User: Which surface of the target, a DUF1795 domain-containing protein from Deinococcus, does this antibody Fv cover?

Target: MVVAPGTPPPAVLQLFFAPYQSEGNGTAALKEFIGGVEESLTGGGQATLKRISSRPRTVGGIKGTERLYNLTLNANGAVVRLQYWYGLSKRNLLSVQFTTGPATSASQKTVFDKTLSSLKIK

Starting Fv: VH: EVQLQQSGAELVKPGASVKLSCKASGYTFTNYNMHWVKQRPGRGLEWIGRIDPKNGDTKYNLKFKSKATLTVDKPSSTAYMQLSSLTSEDSAVYYCARIFNLLFEVDDYWGQGTTLTVSS VL: QAVVTQESALTTSPGETVTLTCRSSTGAVLIYRNVNWVQEKPRHLFTGLIGGTSNRVPGVPARFSGSLIGNKAALTITGAQTEDEAIYFCALLYRKQWVFGGGTKLTVL

Structure prediction before any mutation:
Amino acid sequence: MVVAPGTPPPAVLQLFFAPYQSEGNGTAALKEFIGGVEESLTGGGQATLKRISSRPRTVGGIKGTERLYNLTLNANGAVVRLQYWYGLSKRNLLSVQFTTGPATSASQKTVFDKTLSSLKIK
Amino acid sequence: EVQLQQSGAELVKPGASVKLSCKASGYTFTNYNMHWVKQRPGRGLEWIGRIDPKNGDTKYNLKFKSKATLTVDKPSSTAYMQLSSLTSEDSAVYYCARIFNLLFEVDDYWGQGTTLTVSS
Amino acid sequence: QAVVTQESALTTSPGETVTLTCRSSTGAVLIYRNVNWVQEKPRHLFTGLIGGTSNRVPGVPARFSGSLIGNKAALTITGAQTEDEAIYFCALLYRKQWVFGGGTKLTVL
């Protein structure tokens, strides 16, 4: 997907999972994963990430963390809204990532929240 | 079409400084960071640093922080890298590159490289 | 201090599928890092192929794909061609710095 300056991005939902290799319960691996995702969102200094909130949230029966972000594109000041969930299940790092434009409508937020609540992760 | 045109080869003596240039065309210069990369035969690639042309903000690989200085000239859409206190270890090909990696969008353009030879 | 490791050389044949890998010394969890792949052909011709681990740069042939396999990043060439003979570098973004691997020389015979 290519986002042109001045054009609102379409709403995008992505699912991500990958194994971790560290031993133990994976709490440190999850923390490192979240930090790595947040670092990568800045594009090596091409955007500024602001965390708006962080709260527990269960998705697909898996306890995890939901974070809301504003991502400001440094080139033109446009703001992209990100609603990311991060979780851990059976040695897999999981993320559900929702990306919208600067003015997320109440209906878009409602649809996304219902989608998260209906997900089944096996 | 995006083009990055680098300055010509340089032959310099140890202890000198050199300023390499990278002229950008085909895009809005201030919208993208400019990266610099060093290549020595058999040693692969080393990232030197990058500059945000909009405000001059820089990040450097720690190895190069006292060696390289990155600047831009917005009116000419030109990025510069000055290398100081040259030694034979600085003999290499140097590239500028426009690397864009944001969300789901990627773009990657490289200059043709500038060969620097430091010789007594 | 991150060290990025790649195979030094691989050999394939036209029409075969080949996978190049990229591993980081700082951990097995490459999935959150931004991984780029670039191709170097003779006369210092560099072409970006993949960024963001799996996103193909516009204009790059569809036979090139990026992915994660286990704790490594991977570049797969499905149906290698003779013009794919080149050196392939991976780079990962770690703490706002790009770290390159040593490069893989791919020979297509």

Advisor: It covers a helix, the adjoining glycine-rich loop, hydrophobic strand residues and the N-terminal segment. All structures and outcomes here are computed, not measured. Numbering is sequential along each chain; binder residues carry VH or VL, and all others are the target's.

User: Rank tyrosine in place of VH Phe100 and glycine in place of VL Tyr32 against the start: which binds more strongly?

Advisor: VH Phe100 touches Gln46, and VL Tyr32 touches Phe33. The variant is predicted to be stronger and becomes the baseline. The new tyrosine adds Val2, the glycine forms a backbone hydrogen bond with Val37, and VL Arg33 gains a salt bridge to Glu39. Removing bulk may let the loop approach the helix.

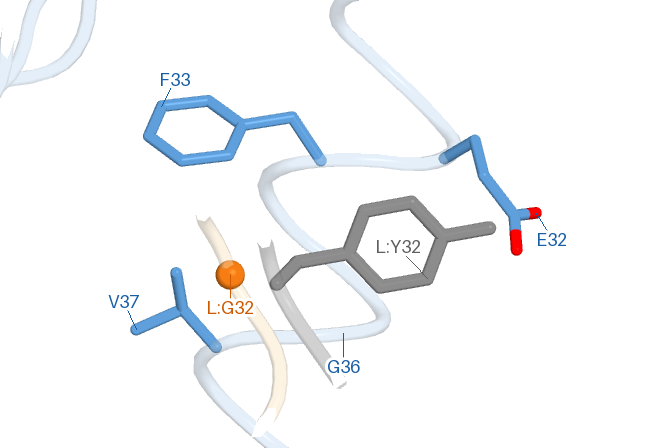
Glycine (orange) in place of VL Tyr32 (gray), with target Phe33 and Val37 (blue). Only one of the repeated predictions is pictured each time, with dashes for its possible hydrogen bonds; the description keeps to bonds found in a majority of the models.

User: Will binding be less tight with tyrosine in place of VH Asn31, arginine in place of VH Lys54 and valine in place of VL Ile31?

Advisor: Both VH residues contact Ala75; the isoleucine meets target Phe16, Phe33 and Leu93. The prediction is tighter binding, so these swaps carry forward. The tyrosine adds Val3, Ala4 and Pro5, the arginine meets Asn74, and the valine touches Ala18 and Phe33. Broader N-terminal packing may contribute.

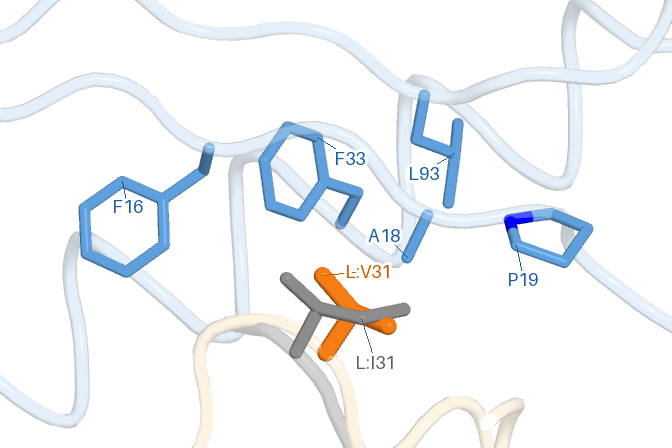
Valine in place of VL Ile31, with target Ala18 and Phe33.

User: How do serine in place of VH Arg50, tryptophan in place of VH Leu102 and isoleucine in place of VL Val31 alter recognition?

Advisor: The arginine hydrogen-bonds to Gly44, the leucine touches Gln46, Ala47 and Leu73, and the valine meets Ala18 and Phe33. Predicted recognition improves, giving a new baseline. The serine makes no lasting contact, the isoleucine regains target Leu93, and the tryptophan spans Gly6, Leu71, Leu73 and Val80. Its broad ring plausibly covers that hydrophobic patch better.

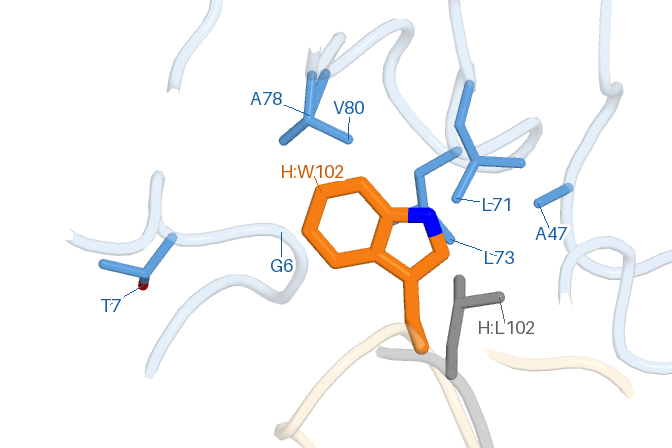
Tryptophan in place of VH Leu102, with target Leu71, Leu73 and Val80.

User: Would leucine in place of VH Ile99 and asparagine in place of VH Leu103 be a gain or a loss?

Advisor: VH Ile99 grazes Gln46, while VH Leu103 rests against Pro9, Leu71, Val80 and Thr99. A large loss is predicted, so the baseline stays. The Fv shifts, the new leucine holds no contact, and the asparagine only brushes Leu41 and Tyr84. A polar amide probably suits this greasy site poorly.

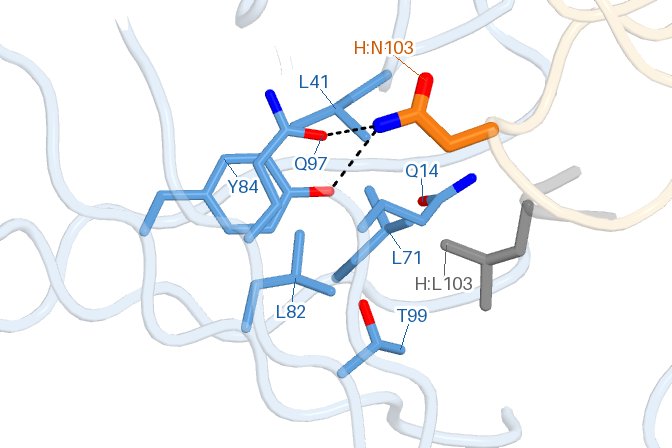
Asparagine in place of VH Leu103, with target Leu41, Leu71 and Tyr84.

User: How do arginine in place of VH Tyr31, threonine in place of VH Ile99 and serine in place of VH Phe104 look?

Advisor: The tyrosine covers Ala4 and Pro5, the isoleucine skims Gln46, and the phenylalanine meets Val12 and Gln14. Poor: predicted binding deteriorates sharply. No reliable placement emerges, so lost aromatic packing is only a possible cause.

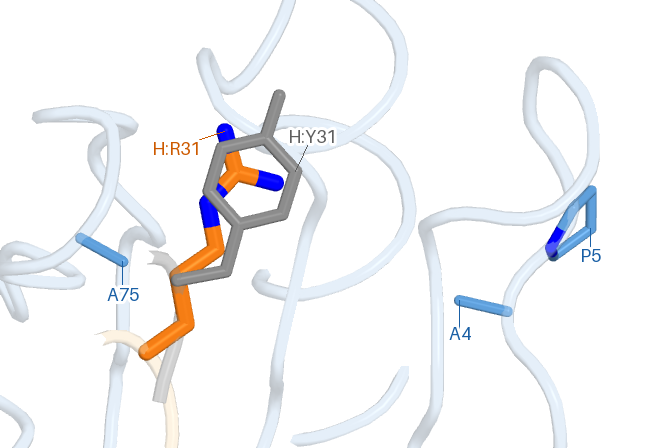
Arginine in place of VH Tyr31, with target Ala4 and Pro5.

User: How do leucines in place of VH Asn33, VH Phe104 and VL Gly32 rank against the baseline?

Advisor: The asparagine brushes Gly45 and Gln46, the phenylalanine touches Val12 and Gln14, and the glycine bonds to Val37. The baseline is predicted to bind far more strongly. The variant's position is uncertain, though crowding at the helix is plausible.

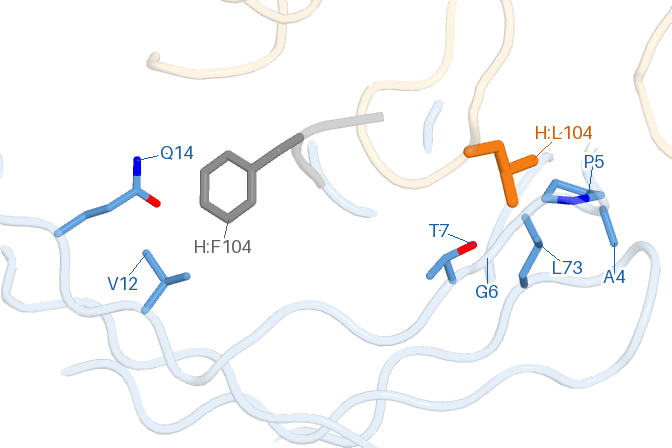
Leucine in place of VH Phe104, overlaid on the baseline pose, with target Val12 and Gln14.

User: Will binding loosen with glutamate in place of VH Tyr31, alanine in place of VH Tyr100 and serine in place of VL Arg33?

Advisor: Both tyrosines lie against Pro5, and the arginine pairs with Glu32 and Glu39. Yes, much looser binding is predicted. New contacts cannot be trusted, but losing both rings and a complementary charge could explain it.

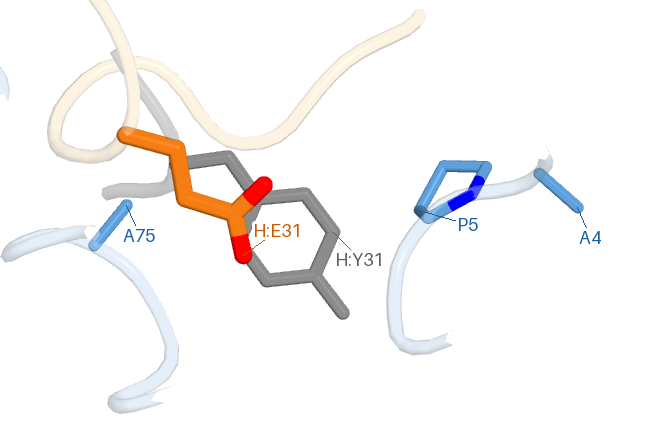
Glutamate in place of VH Tyr31, with target Ala4 and Pro5.

User: What happens to recognition with histidine in place of VH Asn101, threonine in place of VH Phe104 and glycine in place of VL Ala28?

Advisor: The asparagine's backbone bonds to Gln46, the phenylalanine covers Val12 and Gln14, and the alanine touches Glu32. Modelled recognition worsens greatly, with no dependable pose. Each replacement of VH Phe104 accompanies a large drop, suggesting the ring matters, although none isolates it.

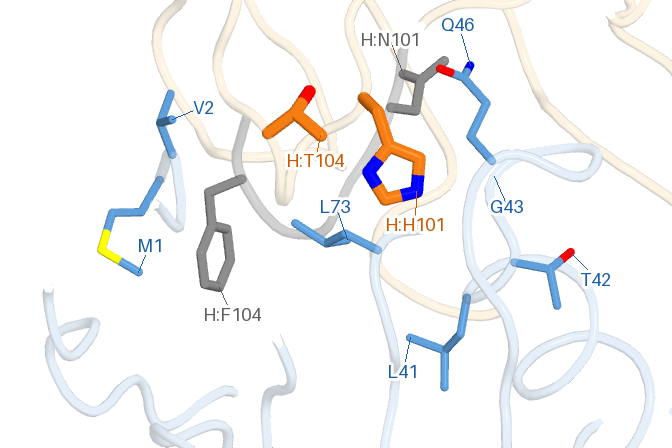
Histidine in place of VH Asn101 and threonine in place of VH Phe104, with target Gln46 and Leu73.

User: Gain or loss: phenylalanine in place of VH Tyr100, leucine in place of VH Trp102 and tyrosine in place of VL Lys96?

Advisor: VH Tyr100 hydrogen-bonds to Gly6, the tryptophan covers the Leu71 patch, and the lysine's backbone bonds to Glu39. A predicted loss. The phenylalanine still packs but lacks the hydrogen bond, and the leucine misses Leu71 and Val80. That apparently outweighs the new tyrosine's contacts with Thr42 and Gly44.

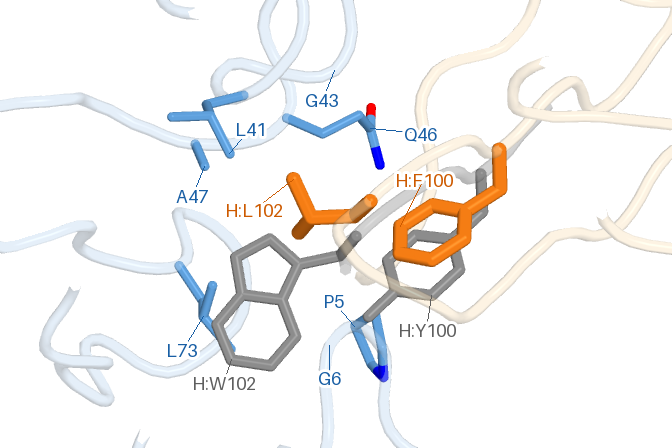
Leucine in place of VH Trp102 and phenylalanine in place of VH Tyr100, with target Gly6 and Leu73.

User: How does binding look with isoleucine in place of VH Tyr27, methionine in place of VL Gly32 and tyrosine in place of VL Leu93?

Advisor: VH Tyr27 grazes Val2, the glycine bonds to Val37, and the leucine meets Glu39, Gly43 and Gly44. Poor: computed binding deteriorates. The isoleucine still grazes Val2, the methionine trades the Val37 bond for Phe16 contact, and the tyrosine misses Gly43. Larger VL side chains may fit less closely.

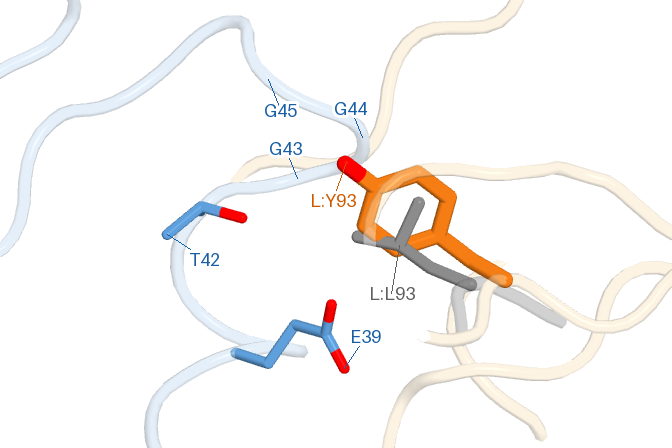
Tyrosine in place of VL Leu93, with target Glu39 and Gly44.

User: Which is stronger, the baseline or glutamine in place of VH Tyr32 with serines in place of VH Trp102 and VL Asn34?

Advisor: These residues touch Pro5, the Leu71 patch and Ser40, respectively. The baseline is predicted to be much stronger. The Fv moves, the glutamine skims Gln46, and VH Ser102 makes no stable contact, while VL Ser34 keeps its backbone bond. Lost hydrophobic packing is a likely cause.

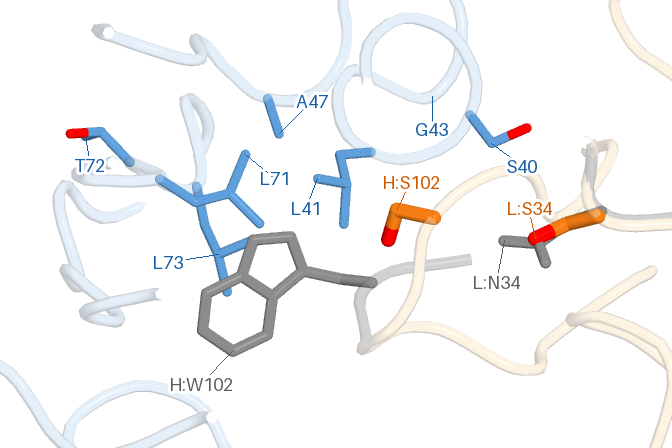
Serines in place of VH Trp102 and VL Asn34, with target Ser40 and Leu73.

User: Will binding weaken with isoleucine in place of VH Tyr31, tyrosine in place of VL Gly32 and lysine in place of VL Leu93?

Advisor: Their partners include Pro5, Val37 and Gly44, respectively. Yes, predicted binding weakens greatly. In an altered pose, the isoleucine's backbone bonds to Gln46 and the lysine disengages. The tyrosine reaches Phe16, Phe33, Val37, Ser40 and Gln97, but its bulk may displace the Fv.

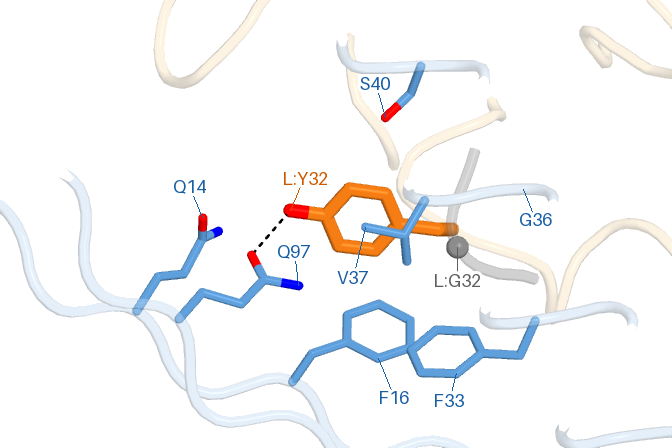
Tyrosine in place of VL Gly32, with target Phe16, Phe33 and Val37.

User: How is recognition altered by leucine in place of VH Trp102, threonine in place of VH Glu105 and lysine in place of VL Arg95?

Advisor: The tryptophan covers the Leu71 patch, the glutamate bonds to the Gly6 and Thr7 backbone, and the arginine's backbone bonds to Glu39. Predicted recognition worsens. The lysine keeps that bond, but the leucine misses Leu71 and Val80, and the threonine merely touches Val3. Either VH swap could be responsible.

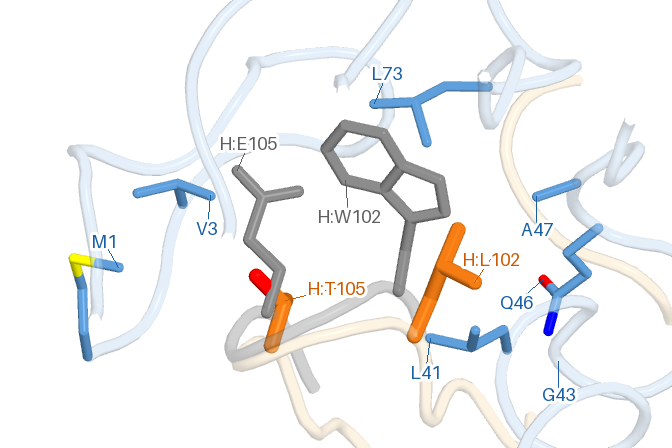
Leucine in place of VH Trp102 and threonine in place of VH Glu105, with target Val3 and Leu73.

User: Are aspartate in place of VH Tyr100 and tyrosine in place of VL Arg33 a gain or a loss?

Advisor: VH Tyr100 engages Pro5, Gly6 and Gln46; the arginine bridges Glu32 and Glu39. A large predicted loss. The complex is too uncertain to read, but neutral tyrosine cannot supply salt bridges, nor aspartate ring packing, which may explain it.

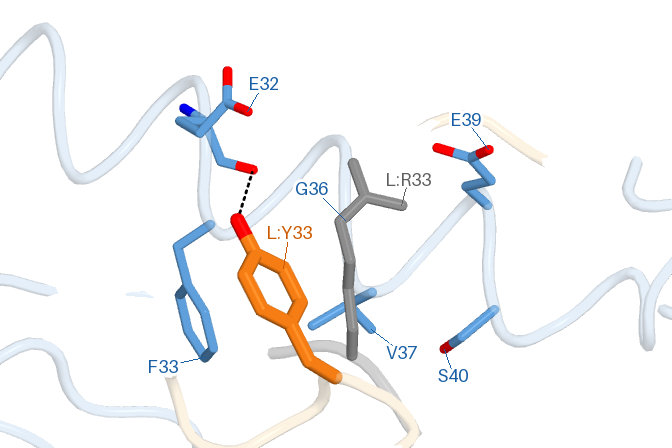
Tyrosine in place of VL Arg33, with target Glu32 and Glu39.

User: How do leucine in place of VH Tyr32, threonine in place of VH Arg54 and glycine in place of VH Glu105 look?

Advisor: The tyrosine meets Pro5, the arginine Asn74 and Ala75, and the glutamate Gly6 and Thr7. Poor: modelled binding deteriorates steeply. The Fv repositions, leaving faint contacts: leucine with Gln46 and Ala75, threonine with Ala75, glycine with Val3. Lost hydrogen bonds probably contribute.

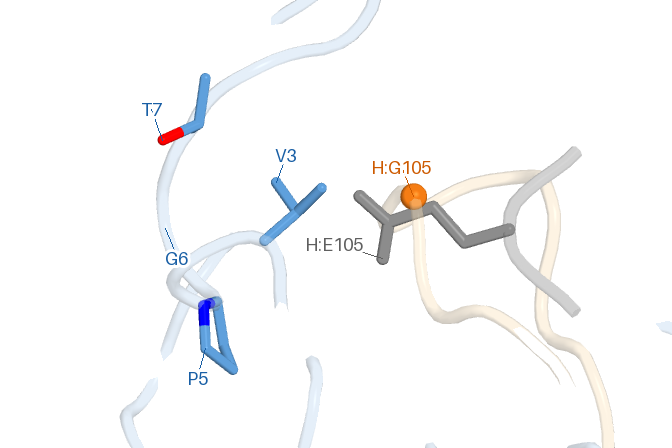
Glycine in place of VH Glu105, with target Gly6 and Thr7.

User: Which design is best overall?

Advisor: The third variant, predicted to bind far better than the start, with moderate confidence in its interface. It carries VH Tyr31, VH Ser50, VH Arg54, VH Tyr100, VH Trp102 and VL Gly32.

Sequence: VH: EVQLQQSGAELVKPGASVKLSCKASGYTFTYYNMHWVKQRPGRGLEWIGSIDPRNGDTKYNLKFKSKATLTVDKPSSTAYMQLSSLTSEDSAVYYCARIYNWLFEVDDYWGQGTTLTVSS VL: QAVVTQESALTTSPGETVTLTCRSSTGAVLIGRNVNWVQEKPRHLFTGLIGGTSNRVPGVPARFSGSLIGNKAALTITGAQTEDEAIYFCALLYRKQWVFGGGTKLTVL

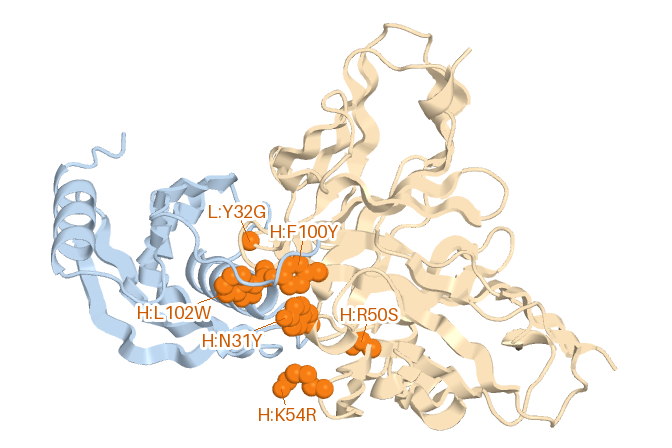
The final complex, target pale blue and binder pale orange, with side chains changed from the start as orange spheres.

User: What does this target want from a binder?

Advisor: Swaps come in groups, so individual roles are inferred. On the strands, the predictions favor large hydrophobic side chains: VH Trp102, VH Leu103 and VH Phe104. Around Pro5 they favor tyrosines at VH 31, 32 and 100, with VH Tyr100 and VH Glu105 hydrogen-bonding to the nearby target backbone. At the helix they favor tiny VL Gly32 beside positive VL Arg33, which pairs with Glu32 and Glu39. They disfavor bulk at VL 32, losing that charge, and smaller or polar replacements at VH 102 to 104.